Researcher: The site on this archaeal AsnC/Lrp ligand-binding domain protein combines a helix, where greasy and charged side chains sit together, with a strand offering backbone hydrogen bonds. How can a nanobody satisfy both?

The target is: MLLQNIFLGRFMVHGYVLITASLGKALEVAEKVSKVKGVKKACAVTGKFDVIAPFEVENLSEVAEVVVKGIHCIEGVCGTQTSICVHCEEH

The starting nanobody is: QLQLVESGGGLVQAGGSLRLSCTASGSYLAIGWFRQGPGKEREFVAVIYADDGRTYYVDSVKGRFTISRDNAKNTLYLQMNSLKSEDTAVYYCAALGLDGYDIYFYWGKGTRVTVSS

Modelled complex:
Amino acid sequence: MLLQNIFLGRFMVHGYVLITASLGKALEVAEKVSKVKGVKKACAVTGKFDVIAPFEVENLSEVAEVVVKGIHCIEGVCGTQTSICVHCEEH
Amino acid sequence: QLQLVESGGGLVQAGGSLRLSCTASGSYLAIGWFRQGPGKEREFVAVIYADDGRTYYVDSVKGRFTISRDNAKNTLYLQMNSLKSEDTAVYYCAALGLDGYDIYFYWGKGTRVTVSS
């Protein structure tokens, strides 16, 4: 199972952090999030969330470091939801 | 859903000490404290990571605050020593929890700390 492989540490862990930001702060938050170790880029977006940031790290402990130490320490970050990729379909 | 219940806030004199508690209803990847001072945005204070217990603090509290936990009670503590007026804030317990394949950042309701000179 894909979750079993993540727990065994055989695969890199990648996913998306979905971020809500203080009013008027989305661009500033995106810029700072893009510099967080493990974050591949950060996009200010429309819709339910304000910034979406794909990441790639070695294990779940590093996901917690990205989200807490990296992202939630940034002024203007109000909340996050993180989705871990279990499969990505290329086109 | 992970629930976080803080306690231990109150009024304390500058230079004094206070211990905050947070009881968590379930498992987490990381748990810690944030605070929001008057007219300020919420800021990070300290975190402990569940896997190995390592900690991280904002520079302004290093040497004065200690984060710890009692795993048997699923309770997080913040020991705050040498308190200053700038430590006055609502203190929020916060945790990164796993819910199925999703990871959410959960907030407590906060406990107020007032440091008087």
């Amino acid at each position: 199972m894909l979750l079993q492989n993540i727990f065994l540490g055989r695969f890199m862990v990648h996913g998306y952090v979905l971020i809500t930001a203080s009013l008027g702060k989305a661009l500033e938050v995106a810029e700072k999030v893009s510099k967080v170790k493990g974050v591949k880029k950060a996009c200010a977006v429309t819709g339910k969330f304000d910034v979406i940031a794909p990441f790639e790290v070695e294990n779940l402990s590093e996901v917690a470091e990205v989200v807490v130490k990296g992202i939630h320490c940034i002024e203007g970050v109000c909340g996050t939801q993180t989705s871990i990729c279990v499969h990505c379909e290329e086109h | 859903q992970l629930q976080l219940v803080e306690s231990g806030g109150g009024l304390v004199q500058a230079g004094g000490s206070l211990r905050l508690s947070c009881t968590a209803s379930g498992s987490y990847l990381a748990i810690g404290w944030f605070r929001q001072g008057p007219g300020k945005e919420r800021e990070f204070v300290a975190v402990i990571y569940a896997d190995d217990g390592r900690t991280y603090y904002v520079d302004s509290v290093k040497g004065r605050f200690t984060i710890s936990r009692d795993n048997a009670k699923n309770t997080l503590y913040l020991q705050m020593n040498s308190l200053k007026s700038e430590d006055t804030a609502v203190y929020y317990c916060a945790a990164l929890g796993l819910d199925g394949y999703d990871i959410y950042f959960y907030w407590g309701k906060g406990t107020r700390v007032t440091v008087s000179s």

Modeller: Every structure and binding effect discussed here is a computational prediction, not a measurement. Numbering runs sequentially along each chain, without an antibody scheme. Each design is compared with the parent sequence, the best so far.

Researcher: What does V47I do, just before the binder's CDR2 loop?

Modeller: Computed binding goes down. Valine rests against target V68, whereas the isoleucine design has no reliable pose, so contacts cannot explain the drop. V47 stays.

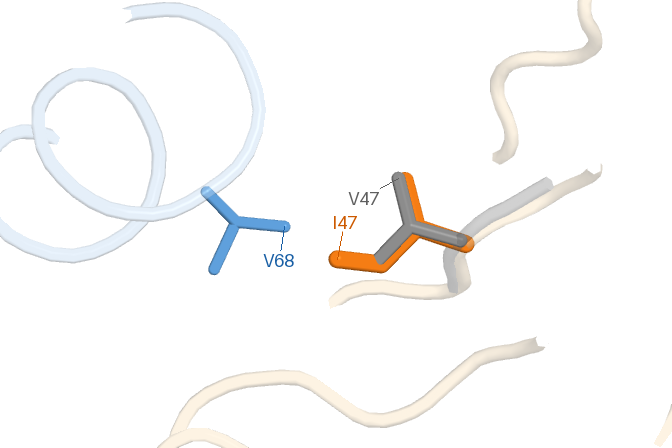
V47I beside target V68, with the old side chain gray, the new one orange and target residues blue. These views use one predicted model apiece and draw its polar contacts as dashes; the text follows the consensus of the predictions, so the two can differ.

Researcher: And V47L?

Modeller: It also sends computed binding down. Leucine still meets target V68, but despite gains elsewhere, binder E41 loses its bonds to target K25 and G76, and binder D102 its hydrogen bond to target S83. The smaller valine may simply fit better, and it remains.

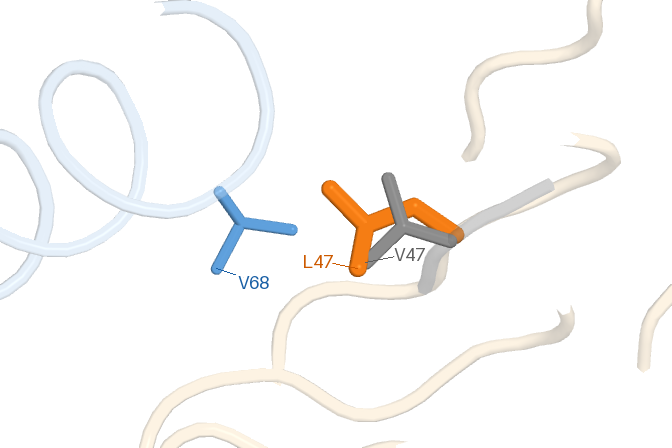
V47L beside target V68.

Researcher: What about F105R, in CDR3?

Modeller: Computed binding falls sharply, and the edit is dropped. Phenylalanine lies against target H72 while its backbone pairs with target T80. Arginine yields no trustworthy pose; perhaps a flexible, charged chain is a poor substitute for the ring.

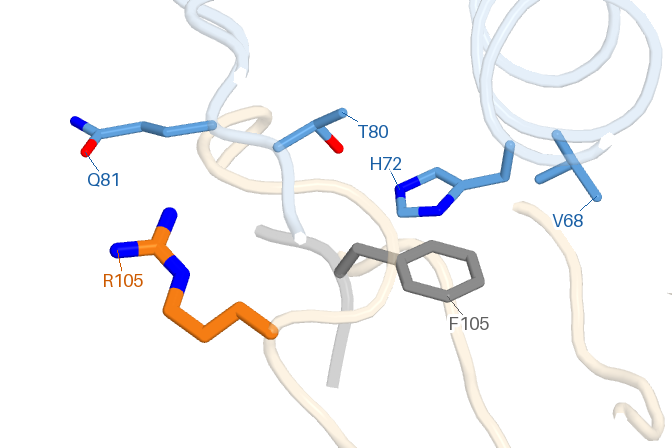
F105R laid onto the parent's pose, with target V68, H72, T80 and Q81.

Researcher: How does I103Y fare, in the same loop?

Modeller: Computed binding goes up, making this the parent sequence. Tyrosine keeps the backbone bond to target T82 and the contact with I84, though it no longer packs against T82. Binder D102 gains contacts with target Q81 and T82, while binder E41 and L96 lose some of theirs. The loop may sit better along the strand.

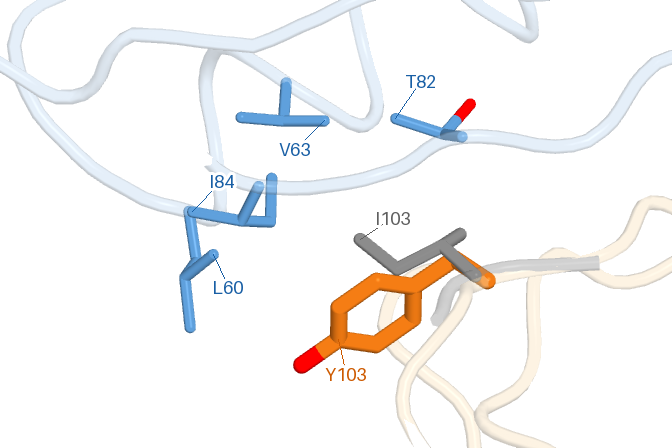
I103Y among target L60, V63, T82 and I84.

Researcher: What follows from R54L, in CDR2?

Modeller: A large drop in computed binding, so R54 stays. Arginine hydrogen-bonds to target S61 and forms a salt bridge with target E65. Leucine's side chain can do neither, and the design cannot be placed confidently.

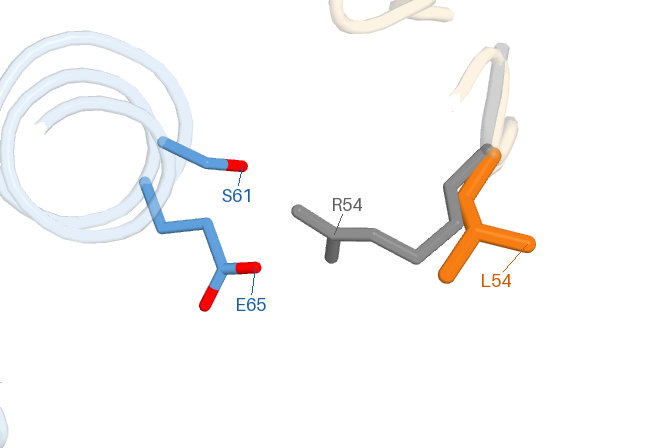
R54L laid onto the parent's pose, with target S61 and E65.

Researcher: And D51M, in CDR2, together with F105Y?

Modeller: Computed binding goes far down, and neither is kept. In the parent sequence, D51 hydrogen-bonds to target S61, and F105 touches target V68 and H72. With two edits and no dependable pose, the blame cannot be assigned.

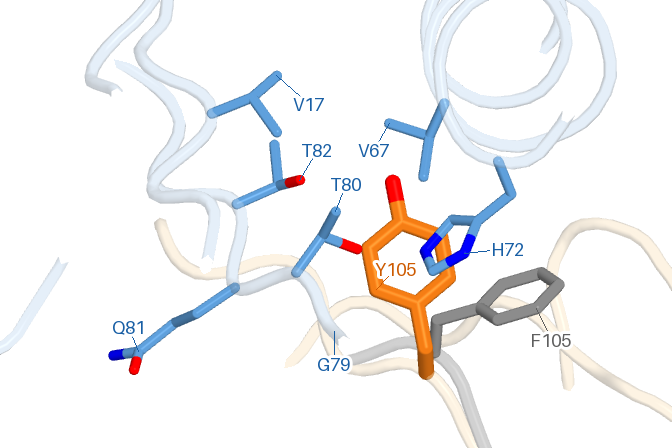
F105Y laid onto the parent's pose, with target residues including V67, H72 and T80.

Researcher: What does R54H do?

Modeller: Computed binding holds about level, and the parent sequence stands. Histidine gives up the bonds to target S61 and E65, only grazing the latter. The salt bridge therefore seems dispensable; histidine's polarity may suit these surroundings where leucine does not.

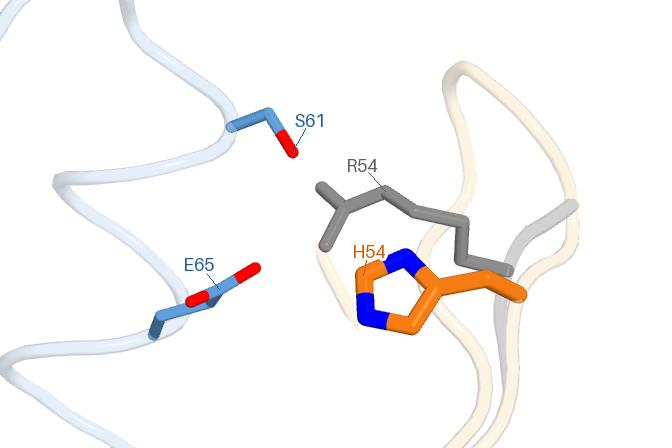
R54H near target S61 and E65.

Researcher: How about Y49I in CDR2 with D102Y in CDR3?

Modeller: The pair lowers computed binding and is discarded. Position 49 keeps target A64 but trades E65 for S61. Tyrosine at 102 still touches target Q81 and S83, without aspartate's hydrogen bonds to them. Losing those bonds could be costly, but neither edit is tested alone.

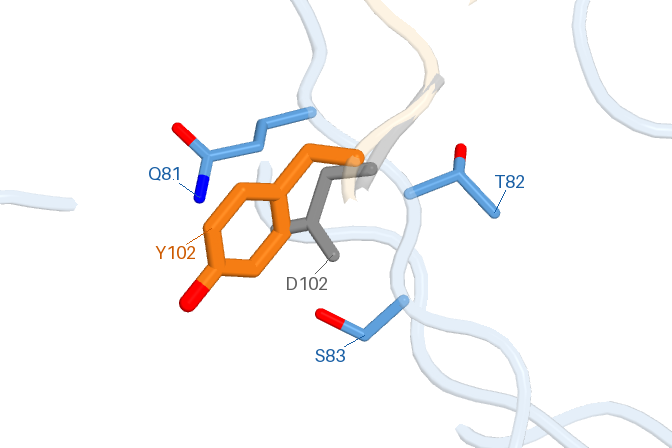
D102Y beside target Q81, T82 and S83.

Researcher: And Y56H, just after CDR2, with Y104I in CDR3?

Modeller: Computed binding rises, and both enter the parent sequence. Histidine leans on target K69 as tyrosine does. Isoleucine stays against target Q81 but loses the hydrogen bond to it. These contacts explain neither the gain nor which edit supplies it.

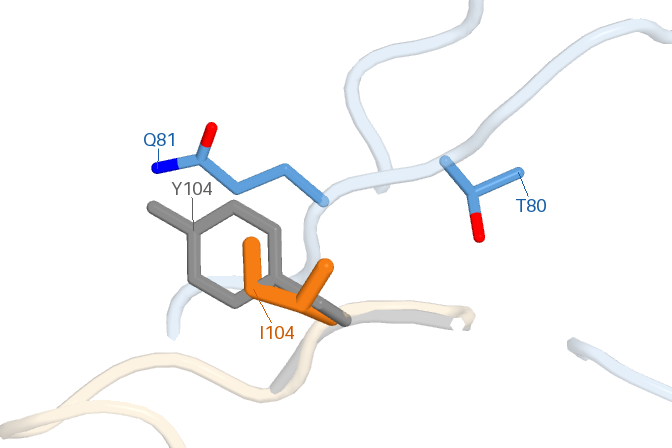
Y104I beside target T80 and Q81.

Researcher: What happens with R54F?

Modeller: Computed binding goes down steeply, so arginine remains, with its bonds to target S61 and E65. No credible pose emerges for phenylalanine. Taken with leucine and histidine, this suggests that the polar patch disfavors a purely greasy partner.

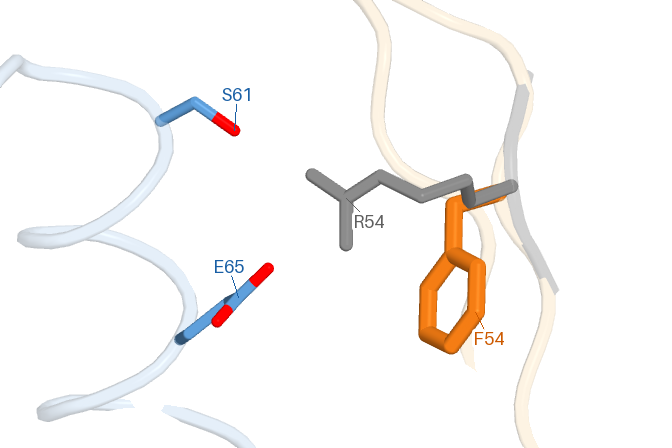
R54F laid onto the parent's pose, with target S61 and E65.

Researcher: And H56Q?

Modeller: This edit takes computed binding up and is carried forward. Packing against target K69 gives way to a hydrogen bond with target E65, plausibly because glutamine's flexible amide can reach the carboxylate. Binder F34 and F44 also pick up target V68 and K69 respectively, though binder D51 loses its hydrogen bond to target S61.

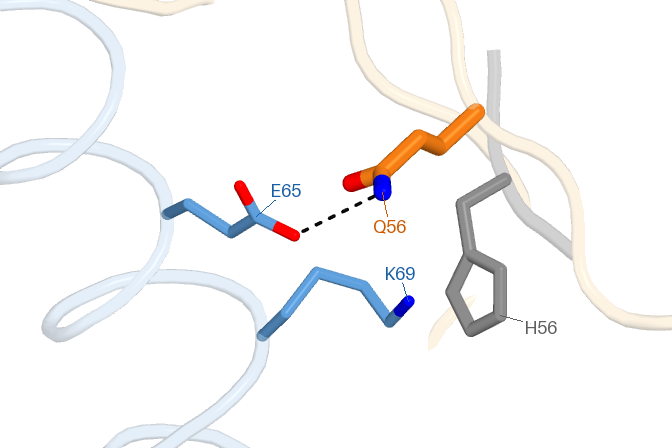
H56Q near target E65 and K69.

Researcher: What about D51E with L96M, early in CDR3?

Modeller: Together they raise computed binding, giving a new parent sequence. Where aspartate only touches target S61, the longer glutamate hydrogen-bonds to the backbone of target L60 and S61. Methionine retains leucine's contacts with target A64 and V67 and adds T82, spanning helix and strand. Extra reach may help at either position.

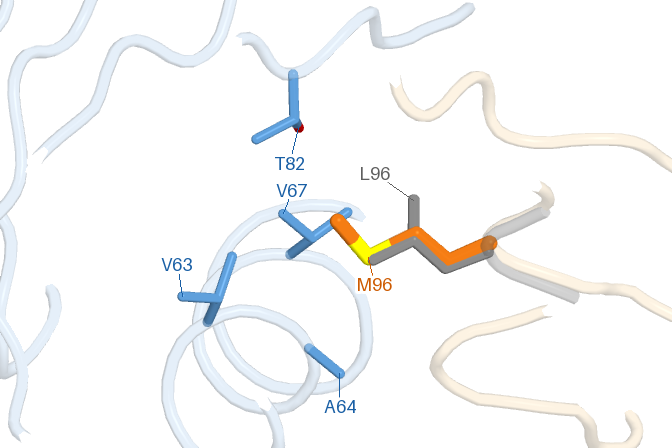
L96M among target V63, A64, V67 and T82.

Researcher: What does F105Y do alone?

Modeller: Computed binding is essentially unchanged, so F105 stays. Tyrosine preserves the contact with target H72 and the backbone bond to T80, and adds target V68. That casts suspicion on D51M in the earlier pair, although the parent sequence now differs.

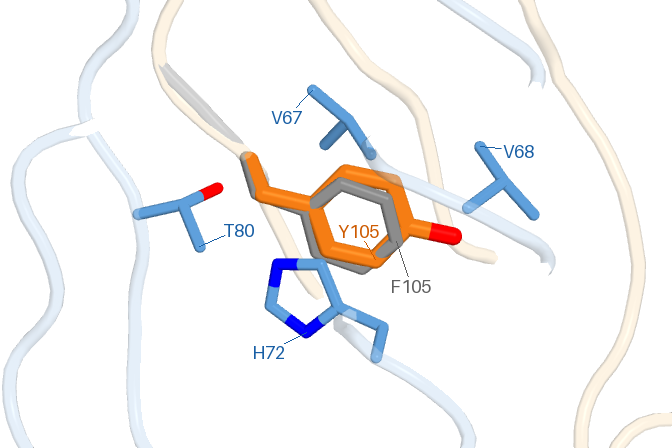
F105Y among target V67, V68, H72 and T80.

Researcher: And E51S with Y103A?

Modeller: Computed binding drops a long way, and both are set aside. Serine only brushes target S61, losing glutamate's bonds to the target backbone. Alanine still pairs with target T82, but the pose shifts and binder D102 loses packing against target T82 and S83. Either shortened side chain could be responsible.

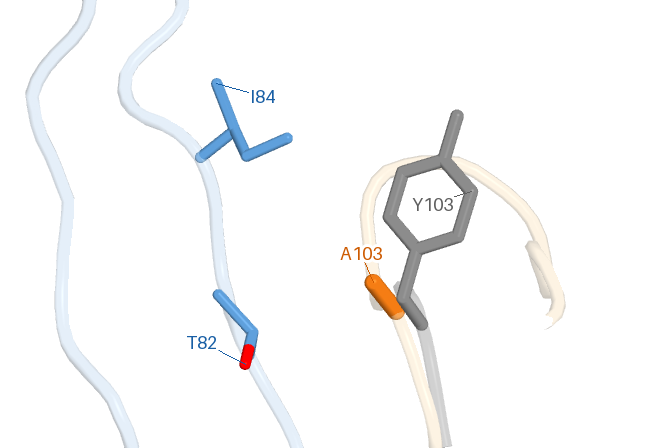
Y103A beside target T82 and I84.

Researcher: How does F105N fare?

Modeller: It sends computed binding far down and is not kept. Asparagine retains the contact with target H72 and the backbone bond to T80, yet binder F44 and V47 come away from target V68. An aromatic ring here may support the neighboring hydrophobic packing.

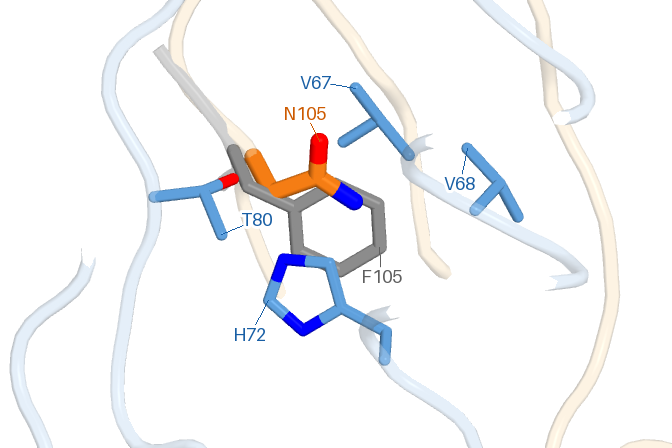
F105N among target V67, V68, H72 and T80.

Researcher: What about Y103N?

Modeller: Computed binding goes down heavily, leaving Y103 in place. The backbone bond to target T82 disappears, and asparagine merely skims T82 and I84. Binder D102 also loses target Q81, and binder L29 loses target L60. Asparagine favors strand geometry less than tyrosine or isoleucine does, which may loosen the pairing.

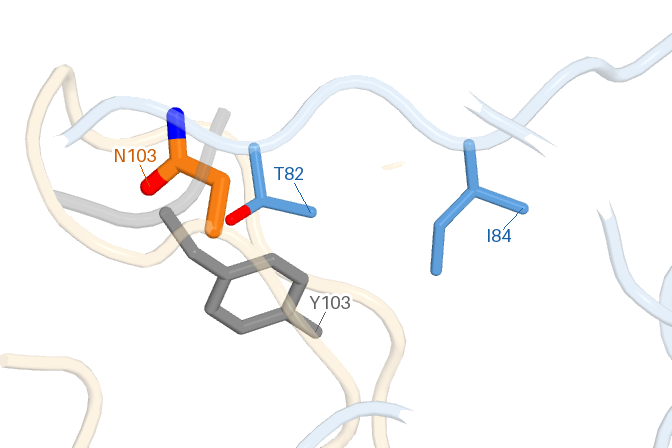
Y103N beside target T82 and I84.

Researcher: And V47W with R54T?

Modeller: Computed binding ends up far lower, so the parent sequence holds. Tryptophan still meets target V68, but threonine has no lasting contact to replace the salt bridge with target E65. Binder Y49 loses E65 too, and binder D52 loses its bond to target S61. Bulk at 47, short reach at 54, or both may be the cause.

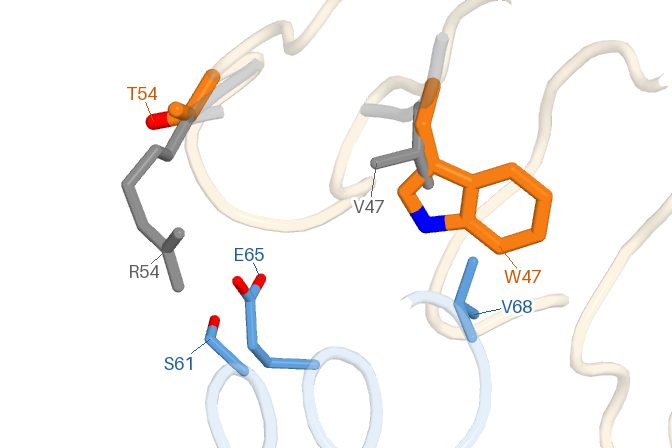
V47W and R54T with target S61, E65 and V68.

Researcher: Which design is best overall?

Modeller: The one carrying D51E, Y56Q, L96M, I103Y and Y104I. Its computed binding is far above the start's, and its interface is predicted with confidence.

Its sequence is: QLQLVESGGGLVQAGGSLRLSCTASGSYLAIGWFRQGPGKEREFVAVIYAEDGRTQYVDSVKGRFTISRDNAKNTLYLQMNSLKSEDTAVYYCAAMGLDGYDYIFYWGKGTRVTVSS

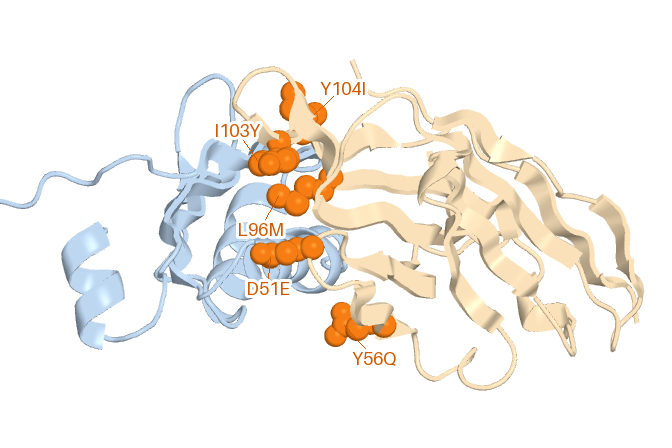
The final complex, with the target pale blue, the binder pale orange and side chains that differ from the start as orange spheres.

Researcher: So what does this target want from a binder?

Modeller: Along the strand, the predictions favor backbone pairing from binder 103 and 105 to target T82 and T80, with tyrosine at 103, phenylalanine or tyrosine at 105, and binder D102 hydrogen-bonding to target Q81 and S83.

On the helix, they favor compact valine at 47 against target V68, and polar partners near target E65: glutamine at 56 and arginine or histidine at 54. Binder E51, reaching the helix backbone, and M96, bridging helix and strand, are supported only as a pair, and I104 is never tested alone.

They argue against larger side chains at 47, greasy ones at 54, asparagine at 103, and arginine or asparagine at 105.